# Mutating an antibody Fv against an actinomycete response regulator

The target was a response regulator transcription factor from Actinomycetes, possibly just one domain of the protein.

Target sequence: MGAAREVLLAEPGLDREACAAVVAGAGLPRPPRAWPCELTDREVDVLRLAARGLTNRAIAGALGVAERTVGHHLAHVYDKTGRRTRAGAAVFAMEHGLLPG

Starting antibody Fv: VH: EVQLQESGPSLVKPSQTLSLTCSVTGDSSNLYNWSWIRKFPGNKLEYMGYIDDLGSTGYHPSLKSRISITRDTSKNQHYLQLSSVTTEDTATYYCANLSKDYWGEGTLVTVSA VL: DIVLTQSPATLSVTPGDSVSLSCRASQSVNDLLHWYQQKSHESPRLLIKYASELESGIPSRFSGSGSGTDFTLSINSVETEDFGMYFCQQALSSLRTFGGGTKLEIK

Predicted structure:
């Protein structure tokens, strides 16, 4: 939790502005099959952990998958959201209310 | 609700291959790993290994030469094979998804002559 | 290999007692340590994730603490339904490891 938050806010100015533009996240647990940009449940789970600052290795441990599987899902997240960095993906998650409270 | 159920023989002879099936029912579309865990007499748990949603596997080092985990996504099943079993492989075998905390009921497999 | 050593092996208590169970890792696992409960004839159930996060639906009398190599599961005022096995599990790697377990039994 804390490490993910610190990473999210590591890029001064730009990340703060993007985070402040986060859409209000009311009703945020996962709706079935209605994620933005056609993200799958798997991709949203990976995105949420990445936005908290977990490394691919830590995400792999959390989800019980190979590290390269995490990389694959993140690549799809980047492709679908149009974001190219973990910071950009974290901003996307905040903008769409995908992060808890 | 997702349900996991193990099936296979309850008795296997030494030196044979233990083969188990995990059948998954319910909405499993958001699950991305399938683990096998066993509980020995004496209440010790051993994580045996996993197969993930892209088919990558990871195996406990002590089992690496004897274990194979595979899946058939069209049947929503995944499989454990453990070769060259001995009586030390007698245990209750569970299939599980640990990220969502789903477990099968477990199946006792006894390895005996 | 990450070895998790749980102590004590058996803990005999009366309902209403408060208890603490120990898990020590052979190397740091940061906070990537989970606790499971397994009652007789049941499958394991997740209680605590990431050392201290209570899983949804688990009573608040359960709590977890620690980081690095030393972890504690606490049960405040044990209830009769709490008797059974307790296991810690490291999740630093997708190849998980379980501790040897602590049996919580009625005195």
């Amino acid at each position: 939790m804390g490490a993910a938050r610190e990473v999210l806010l590591a890029e001064p100015g730009l990340d703060r502005e993007a985070c402040a533009a986060v859409v209000a996240g009311a009703g945020l647990p996962r709706p079935p099959r209605a994620w933005p940009c056609e993200l799958t449940d798997r991709e949203v789970d990976v995105l949420r952990l990445a936005a908290r600052g977990l490394t691919n290795r830590a995400i792999a441990g959390a989800l019980g998958v190979a590290e390269r599987t995490v990389g694959h899902h993140l690549a799809h997240v980047y492709d679908k959201t149009g974001r190219r960095t973990r910071a950009g993906a974290a901003v996307f998650a905040m903008e769409h209310g995908l992060l808890p409270g | 609700e997702v349900q996991l159920q193990e099936s296979g023989p309850s008795l296997v002879k030494p030196s044979q291959t233990l083969s188990l099936t995990c059948s998954v029912t319910g909405d499993s579309s958001n699950l991305y790993n399938w683990s096998w865990i066993r509980k020995f007499p004496g209440n010790k748990l051993e994580y045996m290994g996993y197969i993930d949603d892209l088919g990558s596997t990871g195996y406990h080092p002590s089992l690496k030469s004897r274990i194979s985990i595979t899946r058939d996504t069209s049947k929503n099943q995944h499989y454990l094979q453990l070769s060259s079993v001995t009586t030390e492989d007698t245990a209750t075998y569970y299939c599980a998804n640990l990220s969502k905390d789903y477990w099968g009921e477990g199946t006792l497999v006894t390895v005996s002559a | 290999d990450i070895v998790l050593t749980q102590s004590p092996a058996t803990l005999s208590v009366t309902p209403g007692d408060s208890v603490s169970l120990s898990c020590r890792a052979s190397q740091s696992v940061n906070d990537l340590l989970h606790w499971y409960q397994q009652k007789s004839h049941e499958s394991p159930r997740l209680l605590i994730k990431y050392a201290s996060e209570l899983e949804s639906g688990i009573p608040s009398r359960f709590s977890g603490s620690g980081s690095g190599t030393d972890f504690t599961l606490s049960i405040n005022s044990v209830e009769t339904e709490d008797f059974g096995m307790y296991f810690c599990q490291q999740a630093l790697s997708s190849l998980r490891t379980f501790g040897g377990g602590t049996k919580l039994e009625i005195k």

Residues are numbered sequentially along each chain, not by an antibody numbering scheme, and antibody residues carry the prefix VH or VL. All structures and binding effects here are model predictions, and experiments might show something different.

The site centered on target G64, V65 and A66, a short loop between helices. G61, A62 and L63 preceded it, and R68, T69, H72 and H73 followed. A neighboring helix contributed D41, R42, D45 and V46.

In the starting model, CDR-H1 lay against that neighboring helix, with VH Y32 reaching across to target L63 and V65. CDR-H2 covered the loop and the helix after it, CDR-H3 supplied a salt bridge to target D45, and CDR-L3 hydrogen-bonded to the backbone in and just before the loop. Each candidate was compared with the reference, the best design up to that point.

## VH S99A + VH K100N

This CDR-H3 pair was predicted to be very harmful. VH S99 had only grazed target A62 and L63, whereas VH K100 had formed the salt bridge to target D45. Alanine removed a hydroxyl, and the shorter, neutral asparagine could not supply an ion pair. The candidate could not be placed reliably on the target, so the lost charge was a plausible but unproven cause.

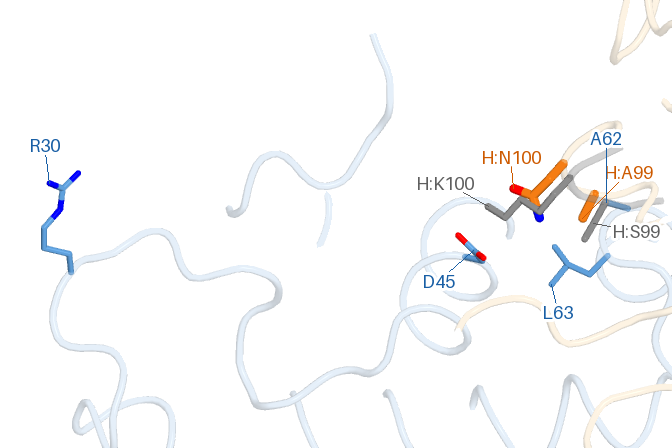
VH S99A + VH K100N near target R30, D45, A62 and L63, with old side chains gray, new ones orange and target residues blue. Only one of the repeated predictions is pictured each time, with dashes for its possible hydrogen bonds; the discussion ignores those that don't recur across predictions.

## VH D53S + VH K100N

Computed binding went down sharply with these mutations. VH D53 had rested against target R42, paired with its positive charge and hydrogen-bonded to target H73. Serine and asparagine neutralized the antibody's side of the salt bridges to both R42 and D45, and no dependable binding geometry emerged. The recurrence of VH K100N cast suspicion on it, although it was never tested alone.

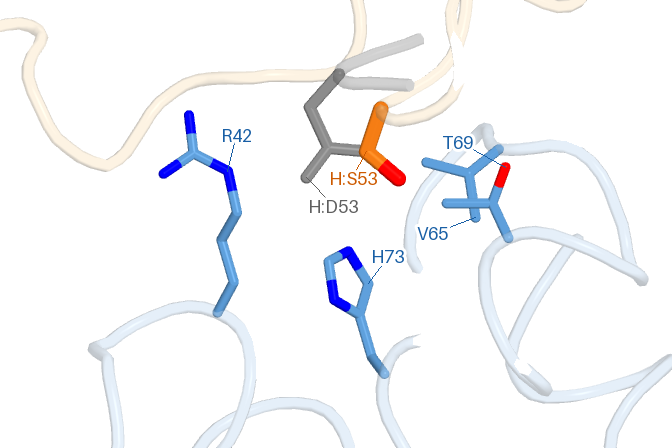
VH D53S near target R42, V65, T69 and H73, with the candidate superimposed on the reference pose.

## VH D27E + VH N33F

The candidate came out far behind in the prediction. VH D27 had made only glancing contact with target R33, and glutamate preserved its charge. VH N33, by contrast, had sat against target G64 and hydrogen-bonded to its backbone. Phenylalanine cannot make that bond and may have been too bulky so close to the loop, but the modelled pose was too uncertain to confirm this.

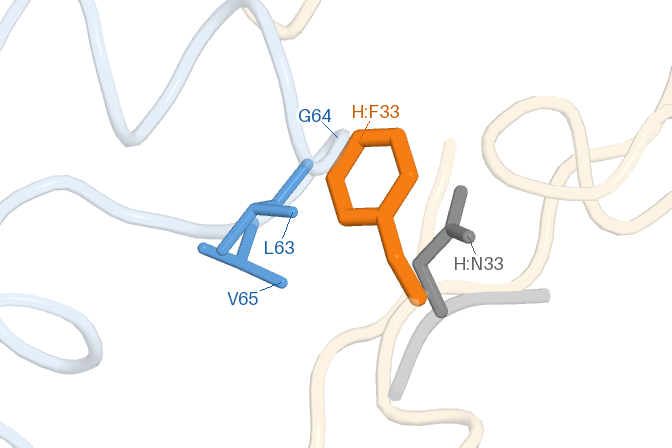
VH N33F near target L63, G64 and V65, with the candidate superimposed on the reference pose.

## VH D53G + VH S99G

The predicted effect of these glycines was strongly negative. They removed the VH D53 carboxylate that had engaged target R42 and H73, along with the light touch of VH S99 on target A62 and L63. Glycine also makes loops more flexible, which can raise the cost of binding. No trustworthy complex was obtained, and the starting design remained the reference.

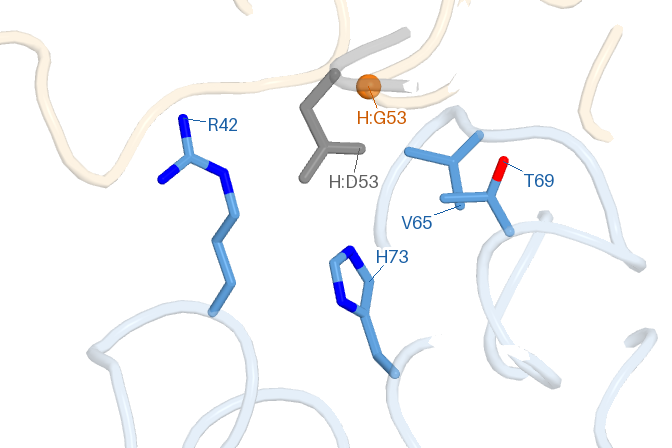
VH D53G near target R42, V65, T69 and H73, with the candidate superimposed on the reference pose.

## VH Y32F

This CDR-H1 mutation was computed to be favorable, and the candidate became the reference. The tyrosine had lain against target R42, D45, L63 and V65, its hydroxyl bonded to D45. Phenylalanine gave up the bond but kept those neighbors and also reached target V46 and H73. Elsewhere, VL S94 gained a hydrogen bond to the backbone of target A60.

Without its hydroxyl, the ring probably settled better among the leucine and valine side chains. A hydrogen bond need not be a net gain, because its partners must first shed their water.

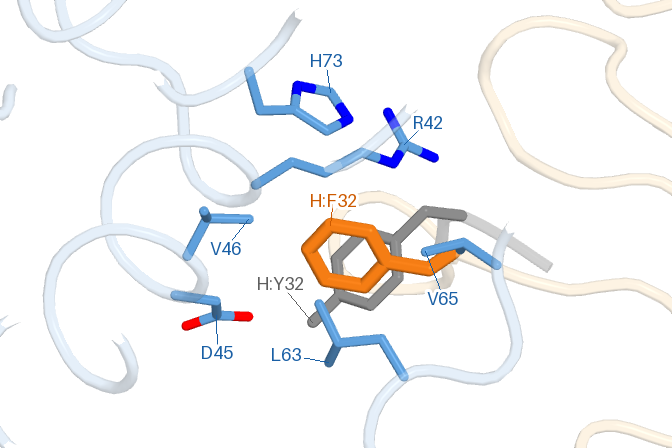
VH Y32F among target R42, D45, V46, L63, V65 and H73.

## VL S94N

Asparagine here was predicted to be harmless, but it brought no gain and was not kept. The serine had touched target G64 and hydrogen-bonded to the backbone at A60 and V65. Asparagine retained the V65 bond and leaned against that residue instead of G64, while VL Y50 picked up a contact with target R52. These exchanges apparently balanced out.

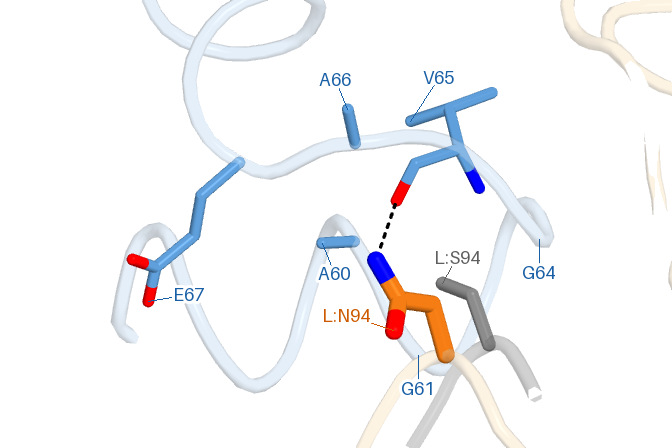
VL S94N near target A60, G61, G64, V65, A66 and E67.

## VH L54M

Computed binding stayed about level with methionine in this CDR-H2 position. Like leucine, it rested against target T69 and H72, suggesting that either nonpolar side chain could cover this face of the helix. The reference kept leucine.

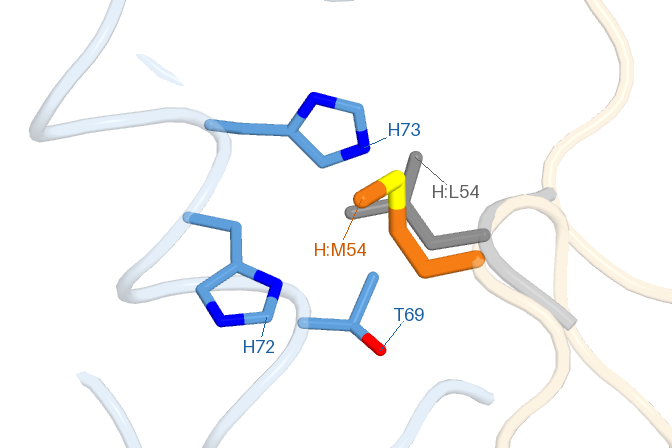
VH L54M beside target T69, H72 and H73.

## VH S29K + VL R96Y

This pair came out far ahead in the prediction, and both mutations entered the new reference. In the previous one, VH S29 had hydrogen-bonded to target D41. The lysine instead bonded to target R42 through its own backbone, with no salt bridge evident, and VH N30 took over the bond to D41.

VL R96 had hydrogen-bonded to the backbone of target G61. Tyrosine kept that bond, added one to the backbone of G64 and lay against G61, although VL S94 lost its bond to target A60. Glycine leaves the main chain exposed, so a flat ring with a polar tip plausibly suited this surface. Neither mutation was tested separately, however, and the credit belonged to the pair.

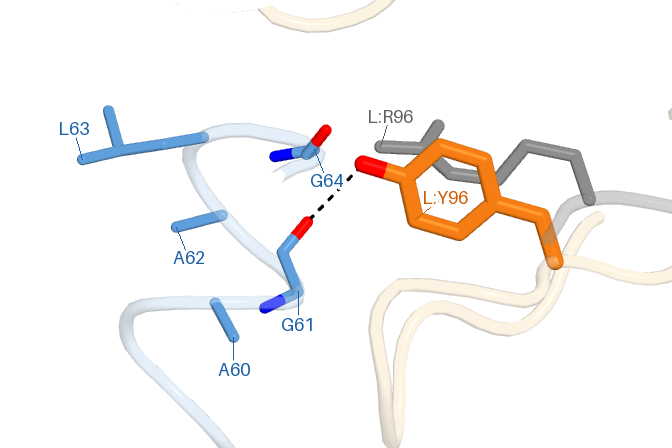
VL R96Y beside target A60, G61, A62, L63 and G64.

## VH F32Q + VL E53D

These mutations were computed to be unfavorable. VH F32 had nestled among target R42, D45, V46, L63 and V65, but glutamine held no lasting contact there. VL position 53 made no consistent contact with either acidic side chain. A new contact between VH Y50 and target A66 did not compensate, and the likelier cause of the decline was the loss of the ring from a partly hydrophobic patch.

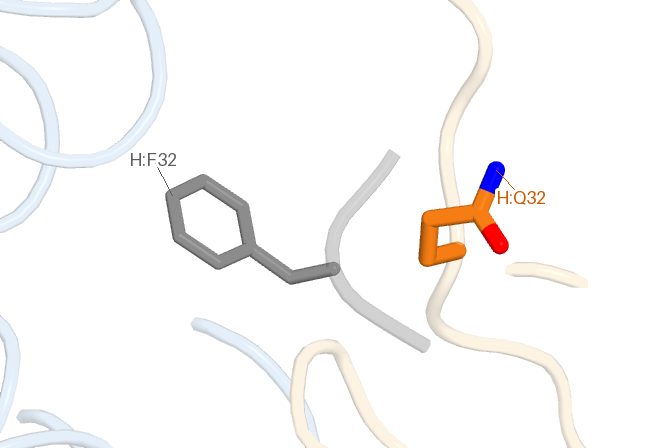
VH F32Q, with the reference superimposed on the new pose and no target residue near enough to be drawn.

## VH L31Y + VH Y50R

Computed binding fell steeply for this candidate. VH position 31 bonded to target R42 through its backbone with either side chain. VH Y50 had covered target G64 and V65 and hydrogen-bonded to the backbone of A66, whereas arginine kept the V65 contact but bonded to the backbone of G64.

VH N33 meanwhile switched its own backbone partner from target G64 to L63, and target H73 touched VH F32 instead of VH L54. Arginine may have disturbed the bonding along the loop, though a cost from the larger VH Y31 could not be excluded.

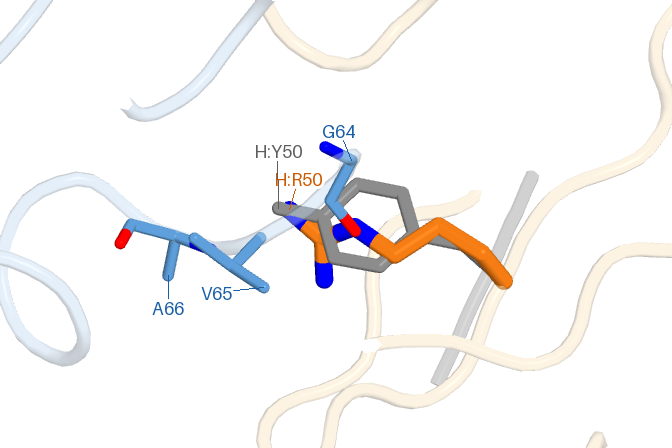
VH Y50R near target G64, V65 and A66.

## VH Y50A + VL L32K

This combination was predicted to be severely harmful. Alanine maintained none of the contacts of VH Y50 with target G64, V65 and A66, while VL position 32 merely brushed target A58 before and after. The antibody shifted on the target, losing the bond from VH N30 to D41 and the contact of VH L54 with H73. Together with the arginine candidate, this suggested that VH Y50 helped to seat the Fv on the loop.

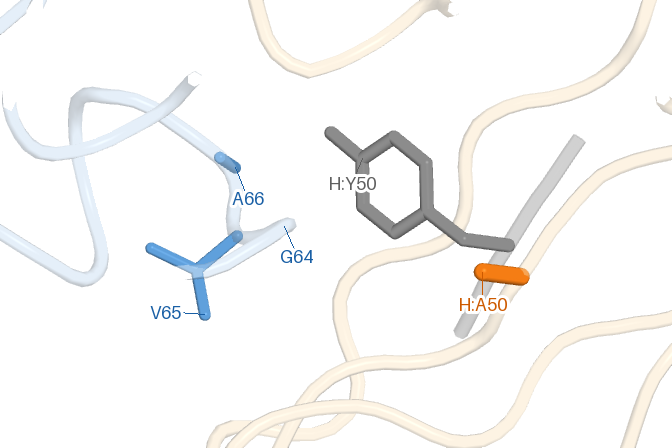
VH Y50A near target G64, V65 and A66.

## VL S94G

The predicted effect of this glycine was roughly neutral, and the reference was unchanged. Serine had lain against target G64 and V65 and bonded to the V65 backbone. Glycine only skimmed target A60, G61, G64 and V65, while VL Y96 gained close contact with G64. With asparagine also tolerated, this position seemed to depend little on its side chain.

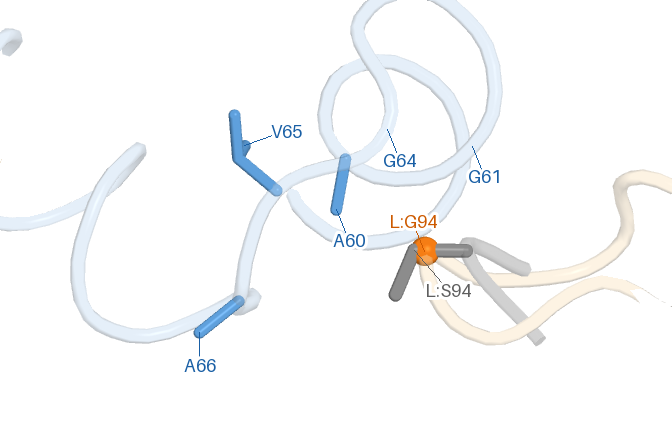
VL S94G near target A60, G61, G64, V65 and A66.

## VH K29R + VL Y96K

The candidate came out behind in the prediction. VH R29 lost the backbone hydrogen bond to target R42 and only brushed it and target P32. VL K96 still bonded to the backbone of target G61, but lacked the tyrosine's snug fit there and its bond to G64. VL S94 regained its bond to target A60, while VH N30 lost its bond to D41 and VH S99 its contact with L63. Both mutated sites lost interactions, so either could have contributed.

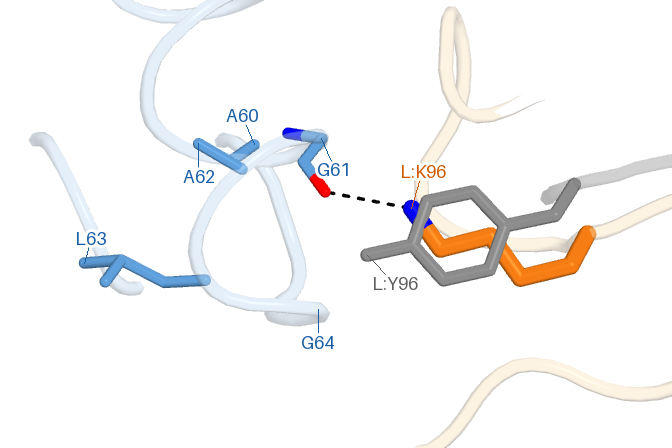
VL Y96K beside target A60, G61, A62, L63 and G64.

## VL S93Q + VL Y96H

This CDR-L3 pair had a negative predicted effect. VL S93 had rested against target R57, whereas glutamine only grazed target G61. VL H96 still lay against G61 but bonded to neither it nor G64, perhaps because histidine was too short. VH S99 also lost contact with target L63. Gains between VH F32 and target H73, and between VL S94 and target A60, did not make up the difference. A ring alone seemed insufficient at VL position 96, although the glutamine may have shared the blame.

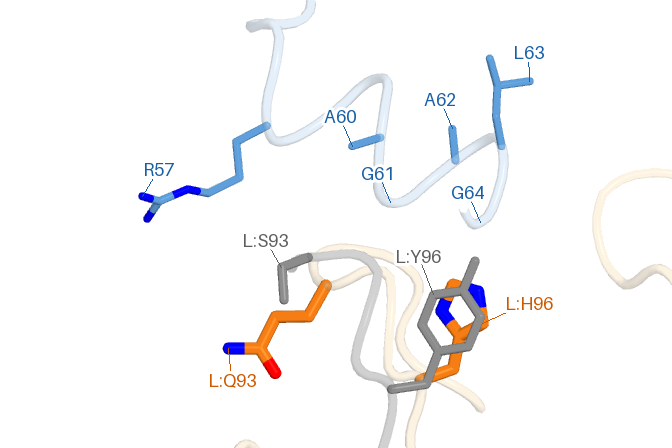
VL S93Q + VL Y96H near target R57, A60, G61, A62, L63 and G64.

## VH N30Y + VH D53H

Computed binding went down with these mutations. VH Y30 stayed against target D41 but lost the asparagine's hydrogen bond. VH H53 still touched target R42 and bonded to H73, yet the salt bridge was gone, as was the contact of VH L54 with H73. A largely neutral histidine could fill the aspartate's place without matching its charge, which may explain part of the decline.

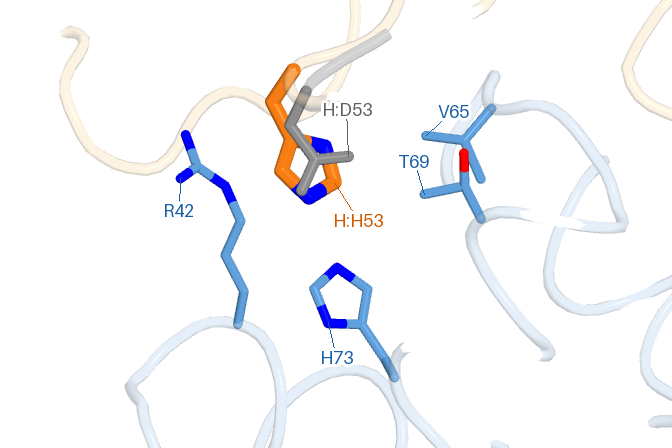
VH D53H near target R42, V65, T69 and H73.

## The final design and the target's preferences

The best design carried VH S29K + VH Y32F + VL R96Y. It came out far ahead of the start in the prediction, with a confidently modelled interface.

Final antibody Fv: VH: EVQLQESGPSLVKPSQTLSLTCSVTGDSKNLFNWSWIRKFPGNKLEYMGYIDDLGSTGYHPSLKSRISITRDTSKNQHYLQLSSVTTEDTATYYCANLSKDYWGEGTLVTVSA VL: DIVLTQSPATLSVTPGDSVSLSCRASQSVNDLLHWYQQKSHESPRLLIKYASELESGIPSRFSGSGSGTDFTLSINSVETEDFGMYFCQQALSSLYTFGGGTKLEIK

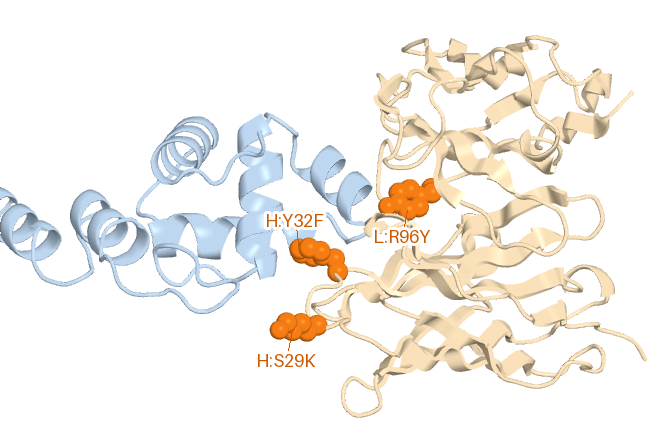
The final complex, with the target pale blue, the Fv pale orange and side chains that differ from the start as orange spheres.

The predictions favored a nonpolar ring at VH position 32, against target V46, L63 and V65, where phenylalanine's advantage over tyrosine was shown in isolation. Around target G61 to A66, they favored side chains that lie close to the exposed backbone and hydrogen-bond to it: tyrosines at VH 50 and VL 96, and asparagine at VH 33. VH D52 also bonded to target A66 and T69, but was never varied.

At the charged edge, they favored aspartate at VH 53 opposite target R42 and asparagine at VH 30 beside target D41, with lysine at VH 29 accompanying the largest gain. These preferences, like those along the loop, rested on paired mutations. VH 54 accepted leucine or methionine, and VL 94 accepted serine, asparagine or glycine.

The predictions argued against glutamine at VH 32, a bulky ring at VH 33, replacing either loop-binding tyrosine, and removing the charge at VH 53. Caution also applied to VH K100, since both candidates lacking it fared very poorly, even though its salt bridge to target D45 was not among the final model's contacts.